Designing a minibinder against an Amycolatopsis short chain dehydrogenase

The target is a short chain dehydrogenase from Amycolatopsis. Its binding site combines strands, neighboring helices and a few loop residues.

Target sequence: MLDAGAGSIVNVASGAALRGSAAGIAYTASKHAVVGITRSCAFMYGPQGLRVNAVAPGGVATGVPQSANPSEFGQRRIRAFLPLIPAIARAEQLAASITFLLGDDGVNVNGAVLSSDGGWAVQ

The starting design is an 88-residue minibinder that meets this site with its first two helices.

Starting sequence: SRKRRRRQRITTFLKSLLAQLIADFIATDNGSKAAIQAFEYQVEVYKATLERLLPQIGDDPDAKELKEMIKFVIKILDIVLKILRKRQ

Modelled complex:
Amino acid sequence: MLDAGAGSIVNVASGAALRGSAAGIAYTASKHAVVGITRSCAFMYGPQGLRVNAVAPGGVATGVPQSANPSEFGQRRIRAFLPLIPAIARAEQLAASITFLLGDDGVNVNGAVLSSDGGWAVQ
Amino acid sequence: SRKRRRRQRITTFLKSLLAQLIADFIATDNGSKAAIQAFEYQVEVYKATLERLLPQIGDDPDAKELKEMIKFVIKILDIVLKILRKRQ
Repeated sequence: MLDAGAGSIVNVASGAALRGSAAGIAYTASKHAVVGITRSCAFMYGPQGLRVNAVAPGGVATGVPQSANPSEFGQRRIRAFLPLIPAIARAEQLAASITFLLGDDGVNVNGAVLSSDGGWAVQ
Repeated sequence: SRKRRRRQRITTFLKSLLAQLIADFIATDNGSKAAIQAFEYQVEVYKATLERLLPQIGDDPDAKELKEMIKFVIKILDIVLKILRKRQ
């Protein structure tokens, strides 16, 4: 259980990992699974010095929930929330969040899901 | 040492990033425009992360192999981005 050889993993989740209103059902389920994996691995491998965290990016500027959702009813439900979604962050802004979790400033952070989303997750 | 621990963290992250990239690519294999755009964004995030990490590695001899691997992966990600952007 020594810190020498310790690693850091940062998984990329989504706002859909944290709430049901962000995307279609299948995407939402897959991203909730990423959070489960993050937390379980952080617990199981923490004593070995491995830190496992996730970032939850904001935005659906890509349209994945609308395009991947086969249900016309589901698409209508999601559309009511789309105008409230903050602009998707630039890749460099997500990179800053990831490198915080990876680096020396994040050594006491394990099993966290960091919303890097412009405030989307609190809506 | 602090430098050795930093290199180990970056190496582990790089391996995890490659695994995540493969998994994300497989998950977008249905070819929908939205799925391709989501994957493109994730590749941009991975590239930006590696570019941010590269100057942190330092110039000592023990770091050269990792530095070159990161530069190589960045070039691969640039190629992937060009391919994805053509497939709007």

Every complex described here is a computed model, and every binding outcome is a prediction rather than a measurement. Each trial mutates the best design so far, called the current lead, and is compared with it. Target residues are always labeled as such; all others belong to the binder.

Trial 1 is R9->H + Q20->F + Q37->S + R52->Y. In helix 1, R9 forms a salt bridge with target D104, and Q20 hydrogen-bonds to the backbone of target V12. In helix 2, Q37 has no steady partner and R52 hydrogen-bonds to target T99. The result is a large predicted loss. The binder cannot be placed reliably, perhaps because several polar links change together.

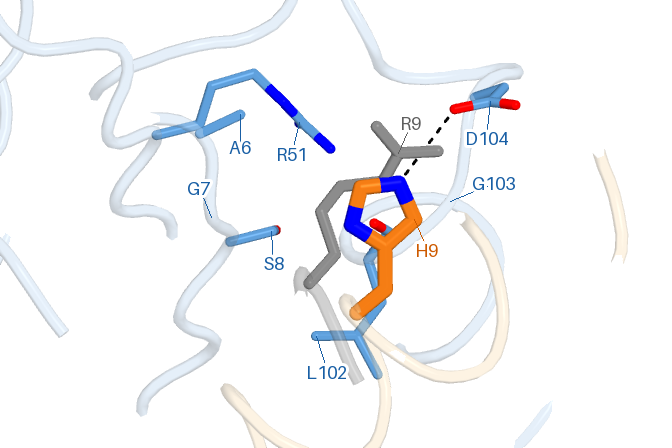
R9->H near target S8, L102 and D104, with the old side chain gray, the new one orange and target residues blue. Only one of the repeated predictions is pictured each time, with dashes for its possible hydrogen bonds; the text counts only contacts that most of the models share.

Trial 2, F13->Y + L21->H, alters helix 1, where F13 rests against target I98 and L102 and L21 makes no lasting contact. It ranks far lower, with no dependable binding position. Tyrosine's hydroxyl may be costly to bury against these hydrophobic residues.

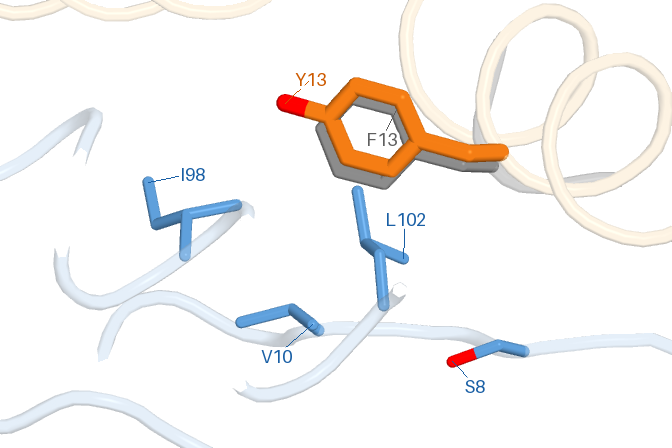
F13->Y beside target I98 and L102.

Trial 3 combines Q8->F + R9->Y + Q37->A + L53->A. Q8 grazes target A6, R9 also hydrogen-bonds to the backbone of target L102, and L53 in helix 2 touches target T99 and L102. The set is predicted to be very damaging. Both new rings find packing, but Y9 lacks arginine's polar links and A53 loses contact. A new salt bridge from R5 to target D104 apparently cannot compensate.

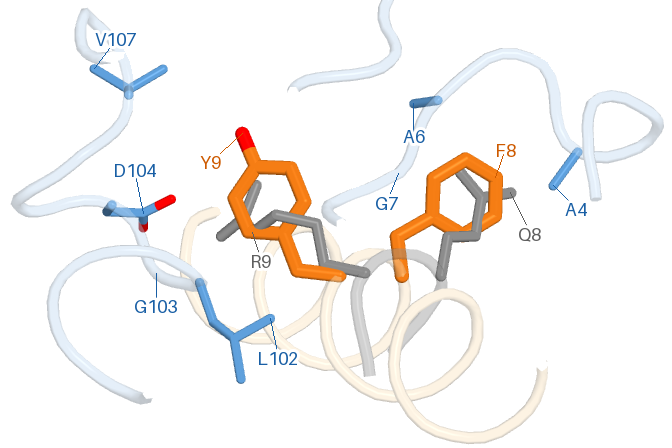
R9->Y + Q8->F near target A4, A6, L102 and D104.

Trial 4 is R2->T + R52->Y. R2 in helix 1 brushes target D104, while R52 lies along target A95, A96 and T99. A large predicted loss follows. T2 remains marginal, whereas Y52 touches only target T99, without the hydrogen bond, making it the likelier cause.

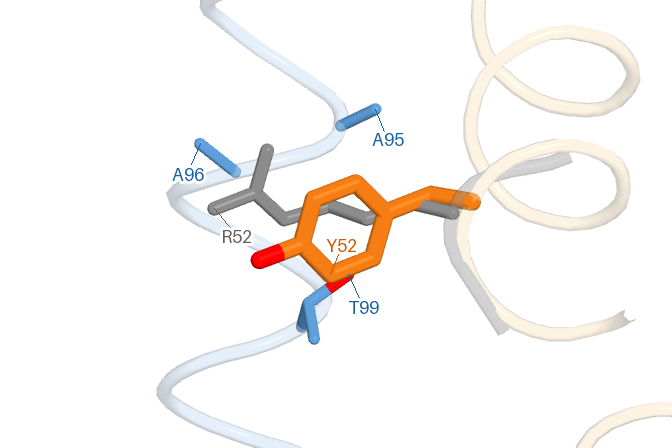
R52->Y against target A95, A96 and T99.

Trial 5 makes Y41->R + E44->N in helix 2. Y41 touches target T62 and hydrogen-bonds to the backbone of target A89; E44 scarcely reaches target A91. The variant ranks far lower and has no reliable placement. A charge at position 41 may suit its fairly nonpolar surroundings poorly.

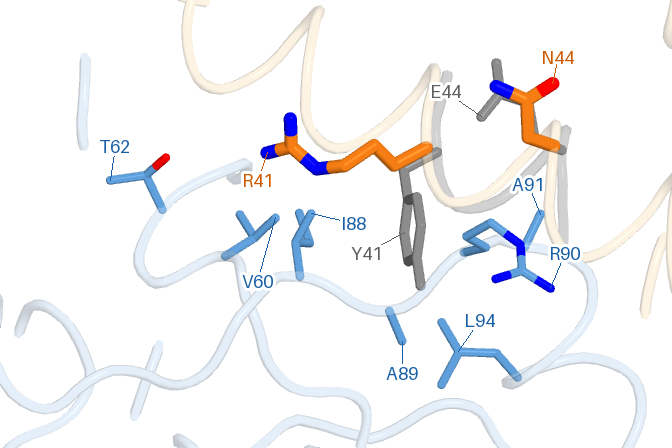
Y41->R + E44->N near target T62, A89 and A91.

Trial 6 is R9->P + S16->N + V45->I + R52->M. Besides the two arginines, it replaces S16, which touches target I9 from helix 1, and V45, which meets target A91 and L94 from helix 2. It ranks lower. The binder shifts and I45 adds target P57, but both arginines' polar links vanish. Proline may also distort helix 1.

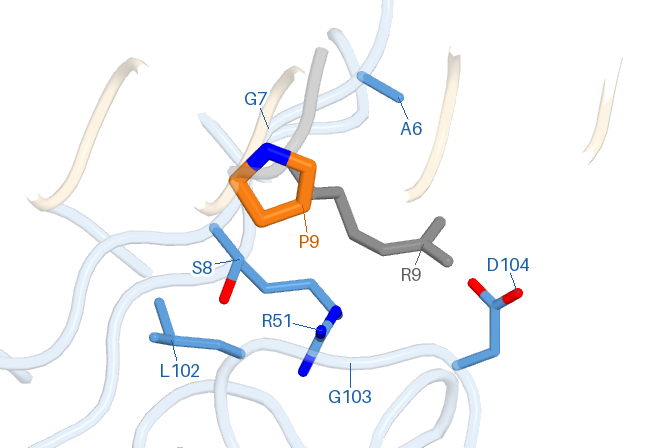
R9->P near target S8, L102 and D104.

Trial 7, R9->L + Y41->I, replaces the partners of target D104 and A89. The predicted loss is large. L9 retains only target G7, and I41 touches target V60 and T62. This packing seemingly cannot replace the missing polar bonds.

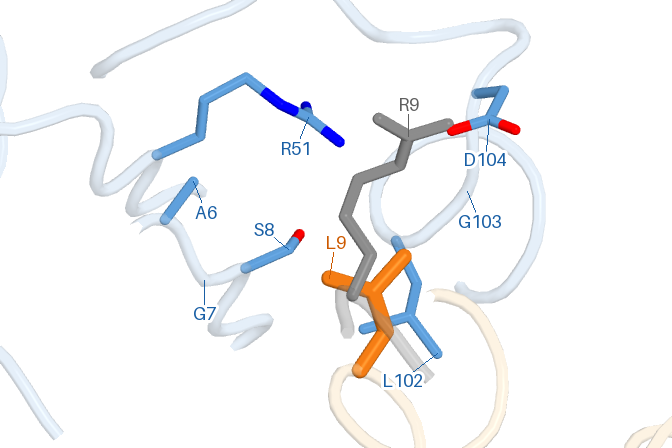
R9->L near target G7 and D104.

Trial 8 applies R6->H + R9->I + S16->H + Q20->L along helix 1. Both arginines pair with target D104, while S16 and Q20 meet target I9 and V12. It is predicted to be strongly damaging. I9 touches target L102 and H16 keeps target I9, but H6 and L20 disengage. Losing both salt bridges probably matters.

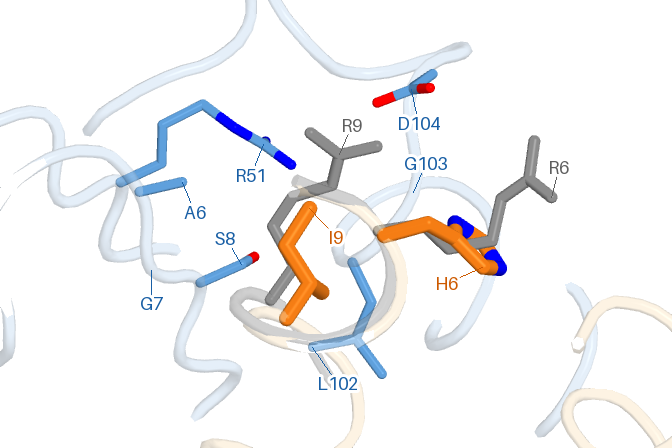
R9->I + R6->H near target L102 and D104.

Trial 9 is R2->H + V45->W + Y46->A + L53->M. R2 and Y46 only skim the target, while V45 and L53 sit against the helix bearing target L94 and T99. The design ranks far lower. No trustworthy complex emerges; tryptophan may be too bulky for position 45.

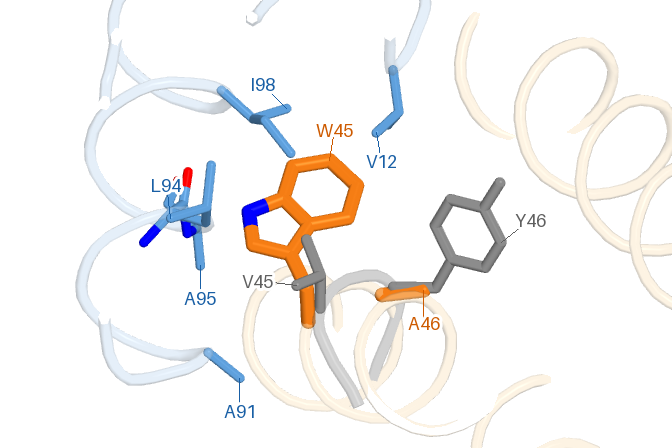
V45->W + Y46->A, overlaid on the earlier pose, near target V12, A91 and L94.

Trial 10, Q20->Y + Y41->W + V45->I + R52->N, changes the hydrogen-bond partners of target V12, A89 and T99, plus the valine against target L94. It is predicted to be tolerated, ranking about level, and is not kept. Y20 touches target N11, W41 spreads over target V60, R90, A91 and L94, and I45 reaches target P57. N52 still hydrogen-bonds to target T99. New packing may balance the contacts given up.

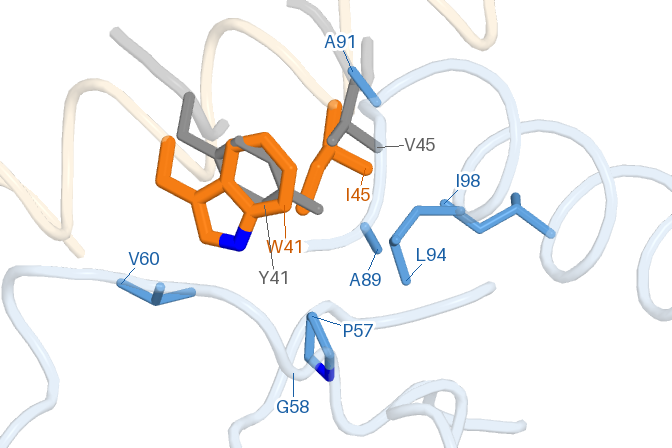
Y41->W + V45->I near target P57, V60 and L94.

Trial 11 makes A38->E + A48->V in helix 2. A38 has no steady partner, and A48 rests on target A91 and E92. The prediction is essentially unchanged, so the current lead stays. E38 hydrogen-bonds to target Y27, and V48 picks up target A95 as T49 loses it. Extra contacts need not improve a design.

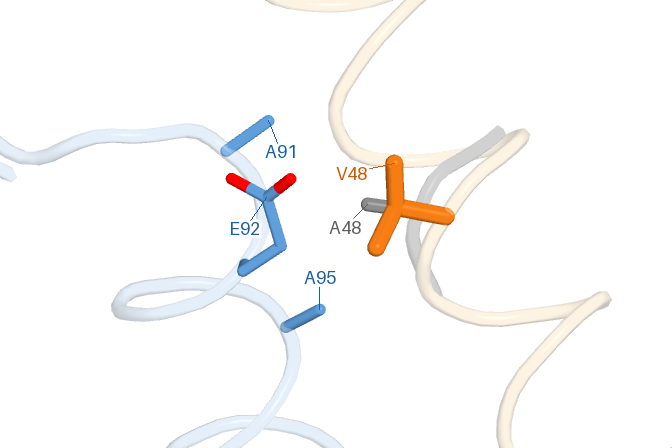
A48->V beside target A91, E92 and A95.

Trial 12 is F13->L + Q20->P, replacing the ring against target I98 and L102 and the partner of target V12. It brings a large predicted loss and an uncertain placement. Leucine may fill the space less well, and proline may kink the helix.

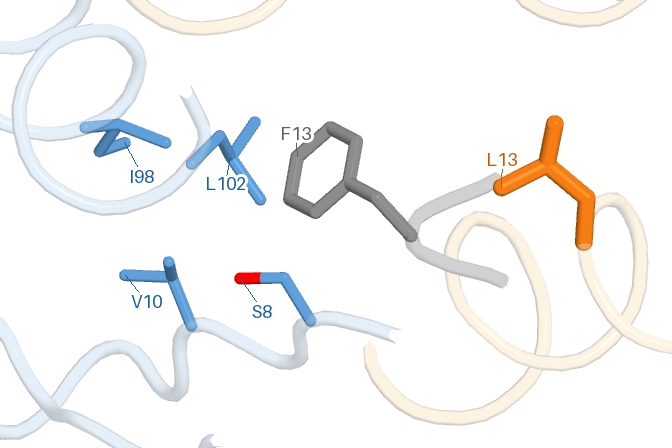
F13->L, overlaid on the earlier pose, near target I98 and L102.

Trial 13 combines Q8->M + Q20->L + Y41->R + T49->R. The first three positions meet target A6, V12 and T62, respectively; T49 in helix 2 nestles against target A95 and I98. The combination ranks far lower, without a credible binding position. Arginine at 49 plausibly forces bulk and charge into a nonpolar patch.

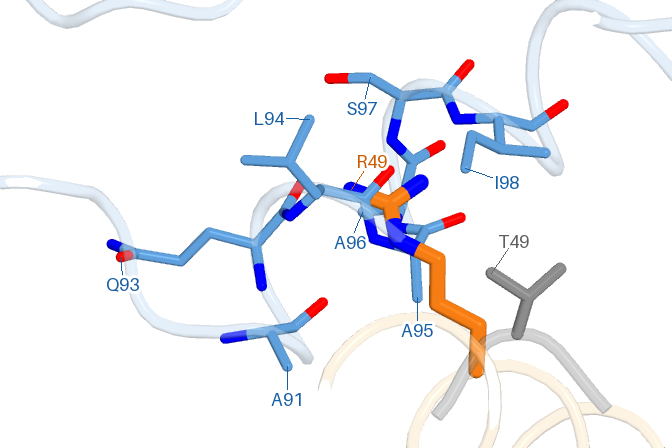
T49->R, overlaid on the earlier pose, near target L94, A95 and I98.

Trial 14, A35->G + R52->G, changes a helix 2 alanine with no steady contact and the partner of target T99. It is predicted to be very damaging. The binder moves, and G52 only brushes the target helix. Glycine removes the side chain and probably loosens helix 2.

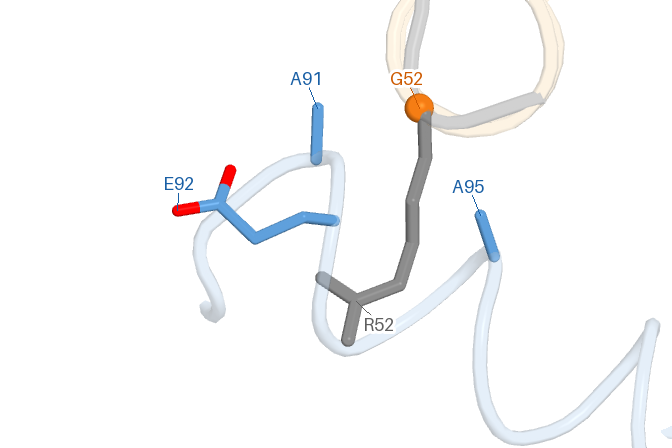
R52->G, with the old binder overlaid on the new pose, near target A91, E92 and A95.

Trial 15 is Y41->P + A48->P, at positions touching target T62 and A91, respectively. The predicted loss is large, and no arrangement is convincing. Proline lacks the backbone hydrogen that helices use for bonding, so two likely disrupt helix 2.

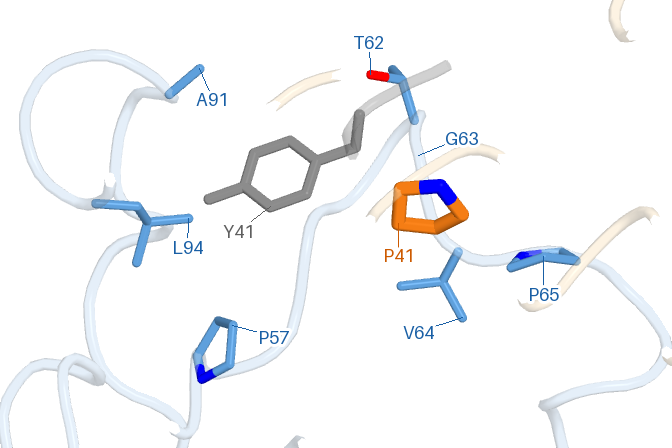
Y41->P near target P57, T62 and L94.

Trial 16, R9->I + S16->Y, replaces the partners of target D104 and I9. It ranks lower. Y16 adds a hydrogen bond to target N11, but the new isoleucine merely leans on target S8 and L102. Losing arginine's polar links probably outweighs the addition.

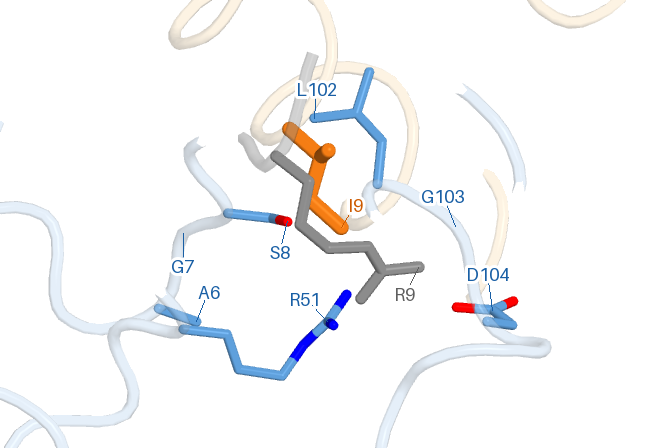
R9->I near target S8, L102 and D104.

Trial 17 is R5->A + R6->F + Q8->N + S16->H. In helix 1, R5 touches target D3, R6 pairs with target D104, Q8 grazes target A6 and S16 meets target I9. This is a predicted gain, and all four mutations enter the current lead. A5 disengages, F6 lies on target G103, N8 and H16 keep the earlier contacts, and I10 now reaches target L102. Nonpolar packing may repay the lost salt bridge while R9 remains, though no single mutation can be credited.

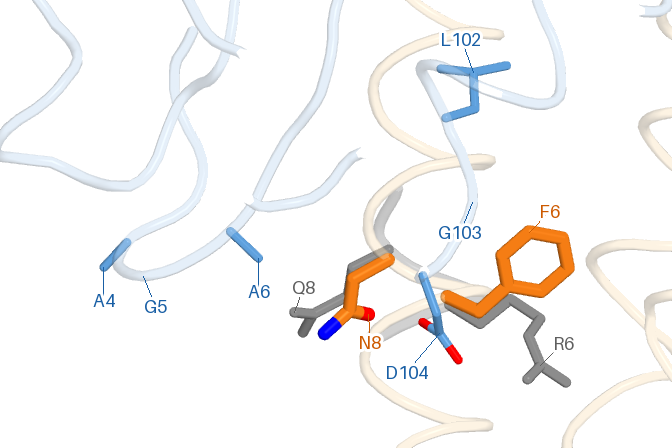
Q8->N + R6->F near target A6, G103 and D104.

Trial 18 makes Y41->M + V45->I. In the current lead, Y41 touches target P57 and V60, and V45 touches target A91 and L94. The pair is predicted to be advantageous and is carried forward. M41 keeps target V60, while I45 spans target P57 and L94. Flexible methionine and the larger isoleucine may share this hydrophobic surface better.

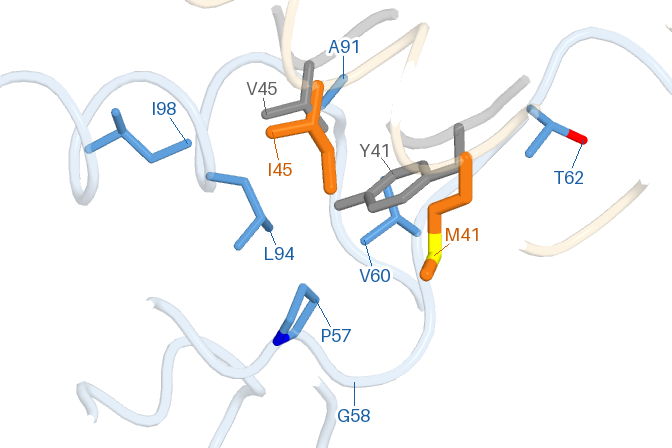
V45->I + Y41->M near target P57, V60 and L94.

Trial 19 is A48->G + R52->K, changing the alanine on target A91 and E92 and the arginine bonded to target T99. It ranks far lower. G48 hardly reaches the target, and K52 preserves the packing without the hydrogen bond. Either lost interaction, or a less stable helix, could be responsible.

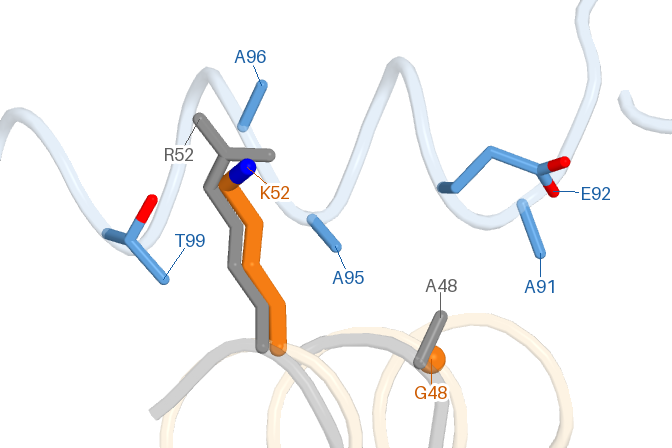
R52->K + A48->G near target A91, A95 and T99.

The best design comes from trial 18 and carries R5->A + R6->F + Q8->N + S16->H + Y41->M + V45->I. It ranks higher than the start, and its interface is confidently predicted.

Final sequence: SRKRAFRNRITTFLKHLLAQLIADFIATDNGSKAAIQAFEMQVEIYKATLERLLPQIGDDPDAKELKEMIKFVIKILDIVLKILRKRQ

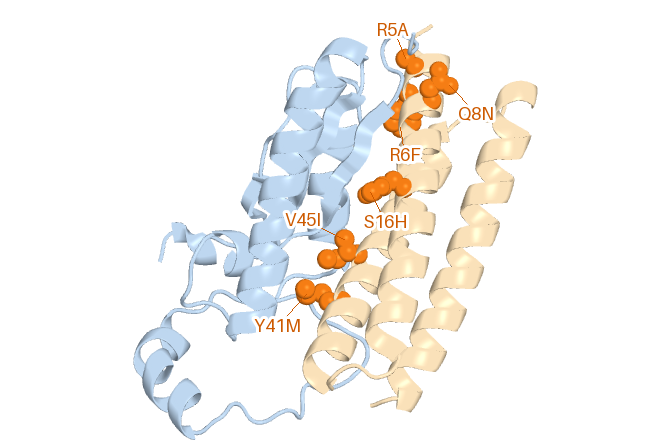
The final complex, with the target pale blue, the binder pale orange and side chains that differ from the start as orange spheres.

On helix 1, the predictions favor arginine at 9, linking target D104 and the backbone of target L102 despite the like charge of nearby target R51. Every variant replacing it ranks lower, though always alongside other mutations. They also favor phenylalanine at 13 against target I98 and L102. In the best design, F6 covers target G103, and H16 touches target I9 and hydrogen-bonds to target N11.

On helix 2, the predictions favor methionine at 41 together with isoleucine at 45 over target P57, V60 and L94, compact side chains at 48 and 49, and a hydrogen-bond partner for target T99 at 52, with leucine beside it at 53. They argue against proline in either helix, glycine at 48 or 52, arginine at 41 or 49, and tryptophan at 45.